Recognition of a NimA sheet by a helical minibinder

The target is the nitroimidazole reductase NimA from Streptomyces, a member of the pyridoxamine 5'-phosphate oxidase superfamily. The site is a surface formed mostly by beta strands, with a short loop at one edge. A 77-residue minibinder meets it with its second and third helices and its tail. All structures and binding outcomes described here are computed rather than measured.

Target sequence: MYRNDGFRELARQECLRLLAEVPVGRIVHTRQALPAVLPVNFCLDDDSAVLLRTAADSELAHAVDGSVVAFEADQVDAAAHSGWSVVVTGSAMVITDAAEHERLVRTGPLSWVPSPSEVFIRIEPELVTGRELVGGRSLYGLHIPS

Starting binder: GSPMLAIGLALHDFFENSDDPEIKKFRPLFRKYFKKFLKIYEKYGDDFDNSPEGQRAFKNLLLILYAALIALNSFSN

Folding the sequences together gives this model.
């Protein structure tokens, strides 16, 4: 298929800048040795780690603490057949320090589904990889990129 | 034997011997978690597959494989 046409590898810094442009991604973790994928809102902290907010008693919080996860975010322009996808891979931890939790309540990601008891999950960006789909014209001919 | 050890060793061989540029990007990350996996195996011995730490160490290796496959196939057919 078209692995070699219209794709460009993204450097780490490009990936991190692109992640800052979108509010939602998908966390990938293991459940019974199978991948489980959940859309989540997120932001980056000052060290470029991915921050999530979720209910304290959620299955997600229990499943990912102390484990390696992947986090994927993307943006696609369907008309231009262009876009990007970034994958962050690294260990996740539930934030248990009370001072850090209070700081994140003020500065961290917004909760789109409020819960009376929430926790933050931090994903260390141990590996950041990304790919750009450049110019849908090469896939279908005469499409003009913007 | 440990089935989890056997699979971990096969995954290690896969990451070490692949010529795929995307898989090569994941090699250092896999090595880091593979070292932890082996340390936990040494700690638990015959109890490794049934221990929570062993199971988590194994799941970490699987997740790195899943992440590599996602990255390799982004926008692919």
């Amino acid at each position: 298929m078209y692995r070699n046409d219209g794709f460009r590898e993204l450097a780490r810094q490009e990936c991190l800048r692109l992640l800052a442009e979108v509010p939602v991604g998908r966390i990938v973790h293991t459940r019974q040795a199978l991948p489980a994928v959940l859309p989540v809102n997120f932001c980056l902290d000052d060290d470029s780690a991915v921050l999530l907010r979720t209910a304290a008693d959620s299955e997600l919080a229990h499943a990912v603490d102390g484990s390696v996860v992947a986090f994927e975010a993307d943006q696609v322009d369907a008309a231009a057949h262009s876009g990007w996808s970034v994958v962050v891979t690294g260990s996740a931890m539930v934030i248990t320090d009370a001072a850090e939790h209070e700081r994140l309540v003020r500065t961290g990601p917004l909760s789109w589904v409020p819960s009376p008891s929430e926790v933050f999950i931090r994903i260390e960006p141990e590996l950041v990889t990304g790919r750009e789909l450049v110019g849908g014209r090469s896939l279908y001919g005469l499409h003009i990129p913007s | 034997g440990s089935p989890m050890l056997a699979i971990g060793l096969a995954l290690h061989d896969f990451f070490e011997n692949s010529d795929d540029p995307e898989i090569k990007k994941f090699r250092p990350l896999f090595r880091k978690y593979f070292k932890k996996f082996l340390k936990i195996y040494e700690k638990y011995g015959d109890d490794f597959d049934n221990s929570p730490e062993g199971q988590r160490a194994f799941k970490n290796l699987l997740l790195i494989l899943y992440a590599a496959l996602i990255a390799l196939n982004s926008f692919s057919n």

Swaps always refer to the binder. Each variant is made from, and compared with, the best design so far.

The first variant, E22->T, replaces a second-helix glutamate that lies near the like-charged target E9. Computed binding is essentially unchanged. The threonine only grazes target E9 and R131, so the apparent repulsion probably costs little. The starting design stays.

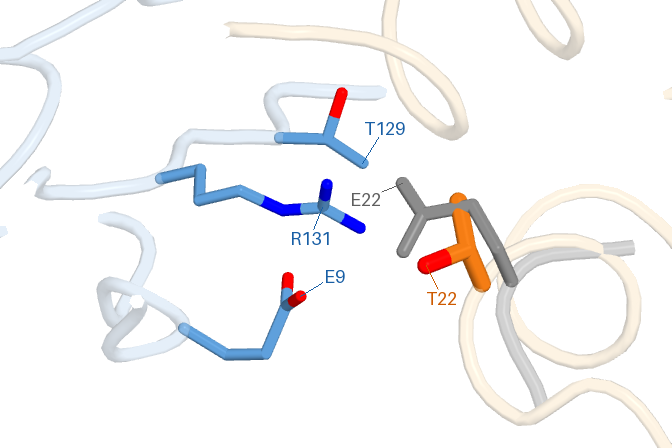
E22->T near target E9, T129 and R131, with the old side chain gray, the new one orange and target residues blue. The close-ups each come from a single predicted structure, whose polar contacts are dashed; the text counts only contacts that most of the models share.

K25->I + L29->W + K32->V alters three residues of that helix. The lysines form salt bridges with target E9 and E126, respectively, and the leucine rests on T89, E126 and L127. The variant ranks far lower, and no reliable bound arrangement emerges. Lost charge pairs and a bulky indole could each contribute.

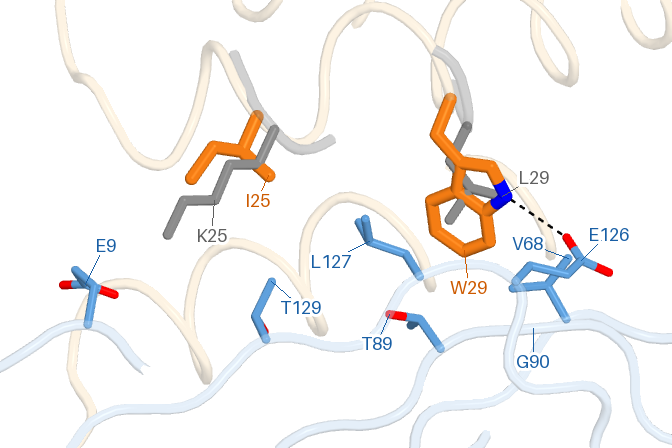
L29->W and K25->I with target E9, T89, E126 and L127.

L29->N changes only the leucine lying against target T89, E126 and L127. It is predicted to weaken binding greatly. Asparagine hydrogen-bonds to E126, and binder I70 picks up target V87, but the leucine's packing is gone. A polar bond seems a poor exchange for nonpolar cover here.

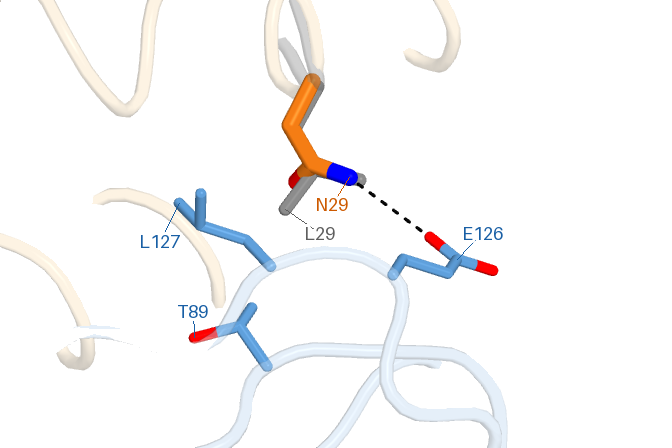
L29->N with target T89, E126 and L127.

In F26->Y + K32->R + Y33->A, the phenylalanine lies on target L127 and T129, the lysine pairs with E126, and the tyrosine contacts V68 and hydrogen-bonds to E126. Computed binding goes down sharply. The new tyrosine keeps the ring contacts and adds a hydrogen bond to T129, but arginine scarcely reaches E126, alanine makes no lasting contact, and binder L29 slips off L127. The losses around E126 are a plausible cause, though no swap is isolated.

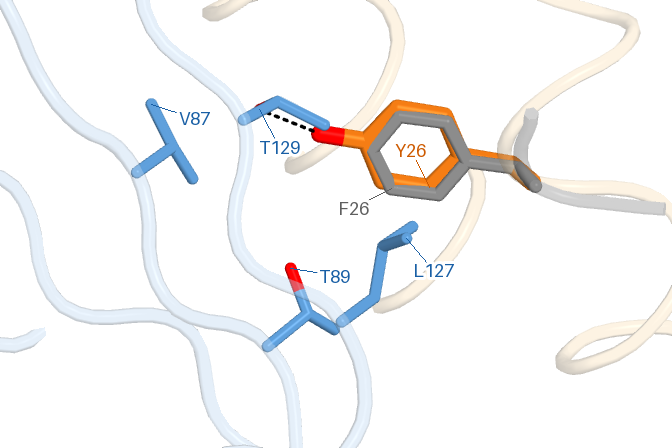
F26->Y with target T89, L127 and T129.

R56->K exchanges a third-helix arginine that just brushes target D65, G66 and S67. The variant ranks about level and is not kept. Lysine lies against G66 and hydrogen-bonds to the D65 backbone, but these peripheral contacts apparently add little.

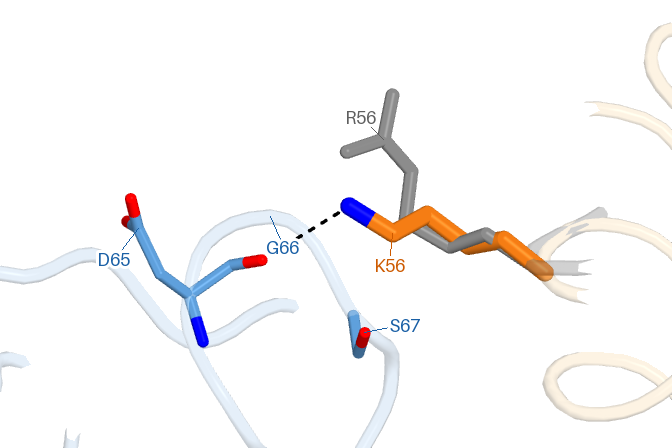
R56->K with target D65, G66 and S67.

Y33->H + A67->T + L72->K replaces the tyrosine on target V68 and E126, an alanine against T89, and a leucine whose backbone bonds to R131. This variant is expected to be a weaker binder. Histidine preserves the tyrosine's partners, but threonine makes only glancing contact and position 72 loses its bond. Binder F75 gains target R131, while F26, L63 and I70 lose target T129, A70 and V28, respectively. Such scattered changes suggest that the helices sit differently.

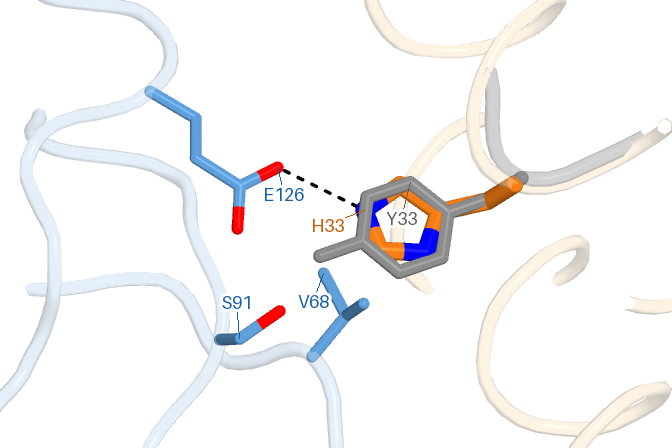
Y33->H with target V68, S91 and E126.

F26->Q removes the ring covering target L127 and T129. The variant is predicted to bind more weakly. Glutamine reaches L127 but not T129, which suggests that a broad, flat side chain spans the pair better.

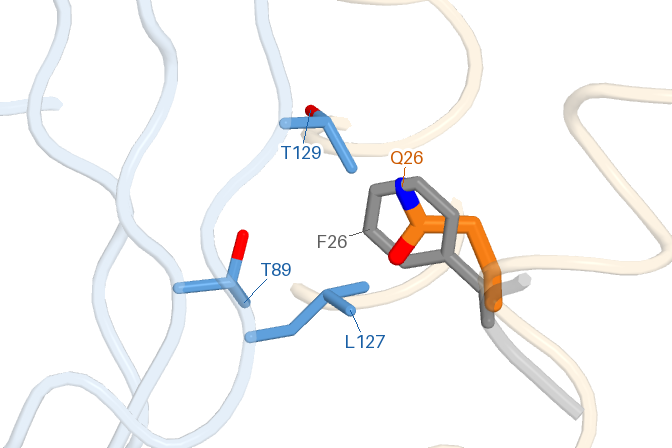
F26->Q with target L127 and T129.

L62->Q changes a leucine resting on A33 in the target's loop. Computed binding holds about steady, and the swap is not retained. Glutamine skims target T30 and A33, and binder Y66 loses its hydrogen bond to the A33 backbone. Neither lost contact appears essential.

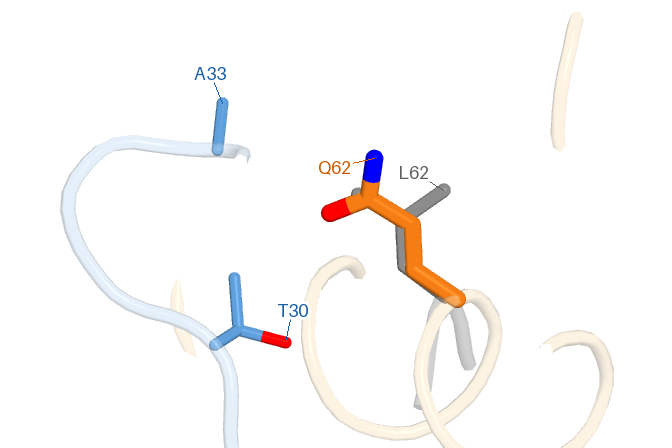
L62->Q with target T30 and A33.

K59->V + L63->R + A71->Q runs along the third helix. The lysine touches target T30, the leucine nestles among V28, H29, T30, V68, V69 and A70, and the alanine grazes V87, T129 and R131. The variant ranks much lower, with no dependable placement on the target. Burying a charge in the leucine's largely nonpolar site is a likely problem, but the other swaps may share the blame.

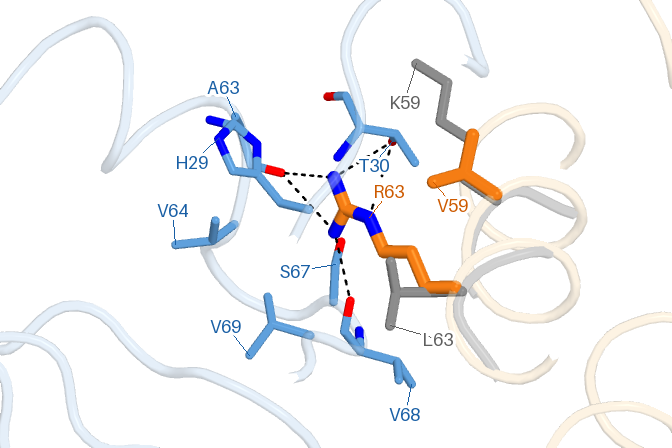
L63->R and K59->V with target H29, T30, V68 and V69.

L29->H returns to the leucine on target T89, E126 and L127. The variant is predicted to bind far more weakly. Histidine touches T89 and L127 and hydrogen-bonds to E126, so the contacts alone do not explain the drop. Taken with asparagine, it suggests that the site favors leucine's shape and nonpolar character.

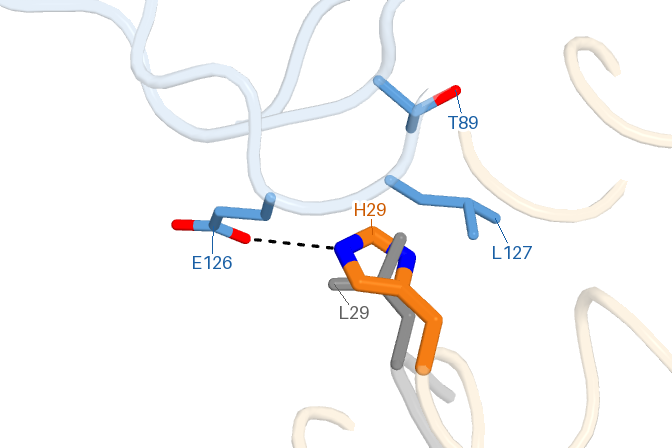
L29->H with target T89, E126 and L127.

Y41->F + K59->M + L72->K involves a tyrosine with no persistent target contact, the lysine on target T30, and the leucine bonded through its backbone to R131. The combination is predicted to strengthen binding and becomes the best design so far. Methionine touches both T30 and A33, phenylalanine remains clear of the target, and K72 this time keeps the backbone bond, which needs no particular side chain. Better coverage of the loop may help, but the credit belongs to the set.

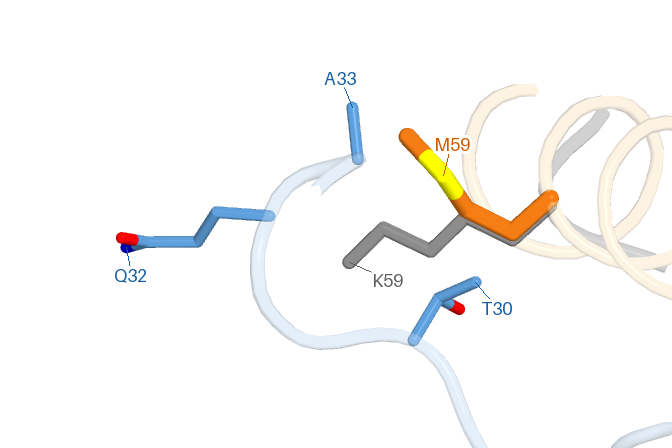
K59->M with target T30, Q32 and A33.

A71->E lengthens the alanine in light contact with target V87, T129 and R131. Computed binding goes down. Glutamate still only brushes these residues, forming no salt bridge with R131, and binder F26 loses T129. The larger, charged group may disturb the neighboring packing without finding a partner.

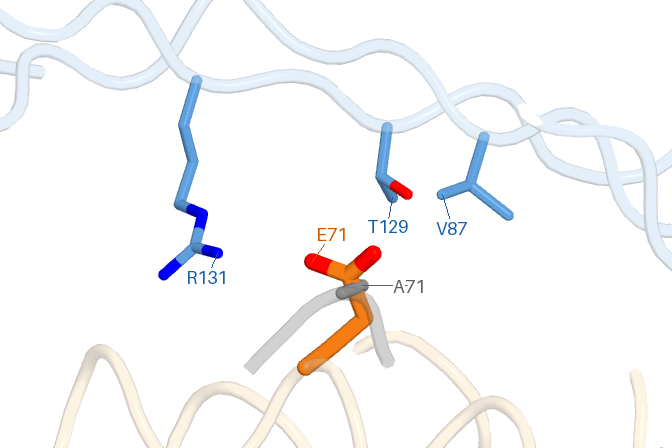
A71->E with target V87, T129 and R131.

Y33->N replaces the tyrosine that lies on target V68 and E126 and hydrogen-bonds to the latter. This is expected to be a much weaker binder. Asparagine hardly reaches V68, while binder F26 and L29 lose target T129 and L127, respectively. L29 also slipped in the variant with alanine here, so the ring probably helps seat the whole helix.

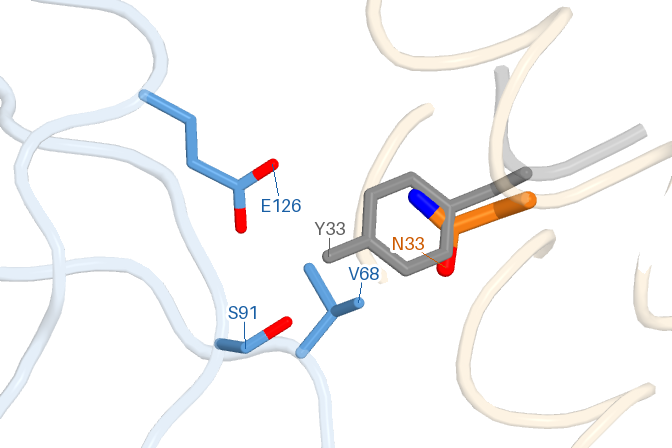
Y33->N with target V68, S91 and E126.

E22->A + N60->E + L63->W changes the glutamate near target E9, an asparagine that touches V68 and bonds to its backbone, and the leucine enclosed between the V28 and V68 strands. Computed binding falls steeply, and the complex cannot be modelled with confidence. Tryptophan may be too large for the leucine's site, and glutamate lacks asparagine's donor group, but these effects cannot be separated.

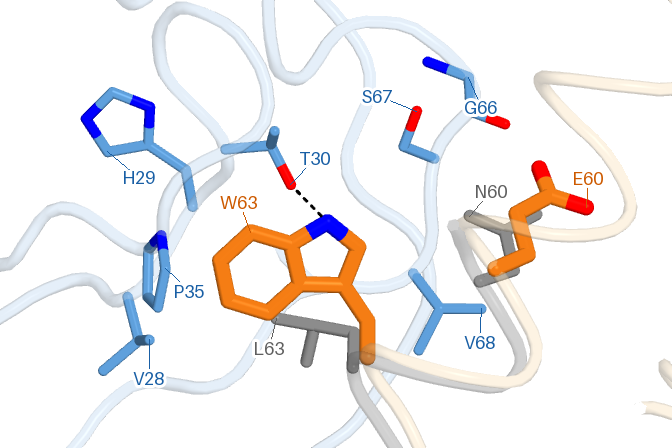
L63->W and N60->E with target V28, T30 and V68.

M59->E replaces the methionine lying on target T30 and A33. The variant is predicted to bind more tightly and becomes the best design so far, still carrying F41 and K72. Glutamate retains both contacts and adds hydrogen bonds to T30 and the A33 backbone. Its carbon chain presumably supplies the packing while its carboxylate accepts bonds from the loop region.

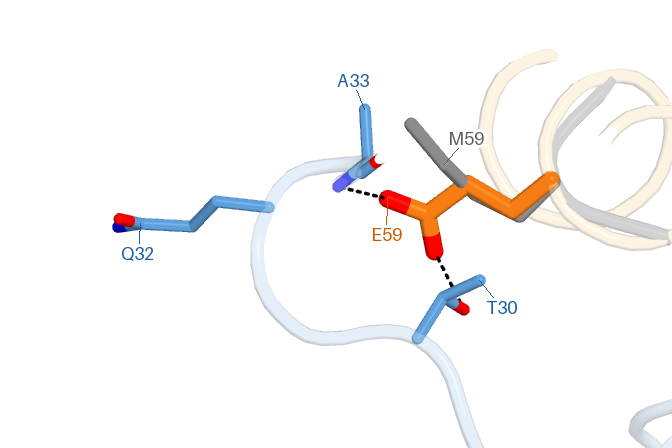
M59->E with target T30, Q32 and A33.

N60->R exchanges the asparagine that sits on target V68 and bonds to its backbone. The swap is predicted to weaken binding. Arginine still touches V68 but bonds to the G66 backbone instead. The short amide probably matches the strand edge better than a long, flexible chain.

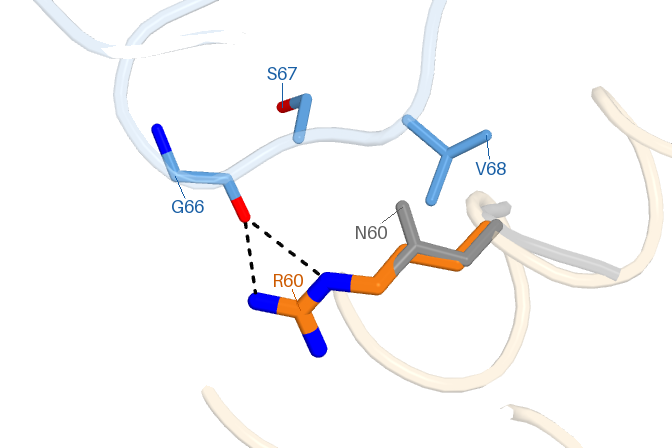
N60->R with target G66, S67 and V68.

L62->Y puts a ring in place of the leucine on target A33. The variant ranks lower. Tyrosine finds no stable contact, and binder E59 loses its hydrogen bond to T30. Since glutamine was tolerated earlier, bulk beside E59 is a likelier cause than the lost leucine contact.

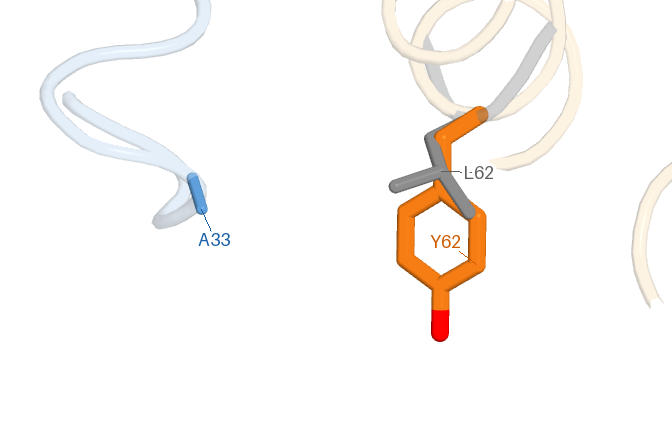
L62->Y with target A33.

The best design overall carries Y41->F + K59->E + L72->K relative to the start. It ranks far higher than the starting binder, and its interface is predicted with confidence.

Final binder: GSPMLAIGLALHDFFENSDDPEIKKFRPLFRKYFKKFLKIFEKYGDDFDNSPEGQRAFENLLLILYAALIAKNSFSN

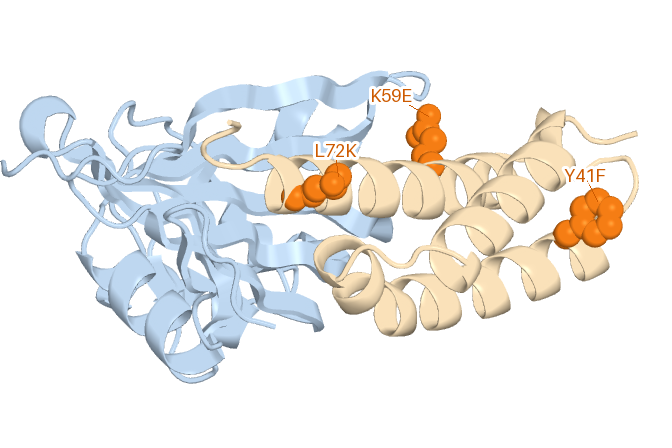
The final complex, with the target pale blue, the binder pale orange and side chains that differ from the start as orange spheres.

The predictions favor a binder that covers this sheet with well-fitted nonpolar side chains and places polar groups precisely around them. On the second helix, that means leucine at 29 against target T89 and L127, an aromatic ring at 26 over L127 and T129, and tyrosine at 33 bridging V68 and E126. On the third, they favor glutamate at 59 for target T30 and A33, asparagine at 60 for the V68 backbone, and a small residue at 71. Binder L63 and the salt bridges from K25 and K32 look worth keeping, though they were changed only in combinations. Binder Y66 on target P35 and F75 near target F7 and W84 also make up the modelled interface, but remain untested.

Binder positions 22 and 56 tolerate the swaps tried singly. The predictions disfavor polar replacements at 26 and 29, short side chains at 33, a bulky ring at 62 and probably a large or charged group at 63. A new hydrogen bond appears most useful when the packing beneath it is preserved.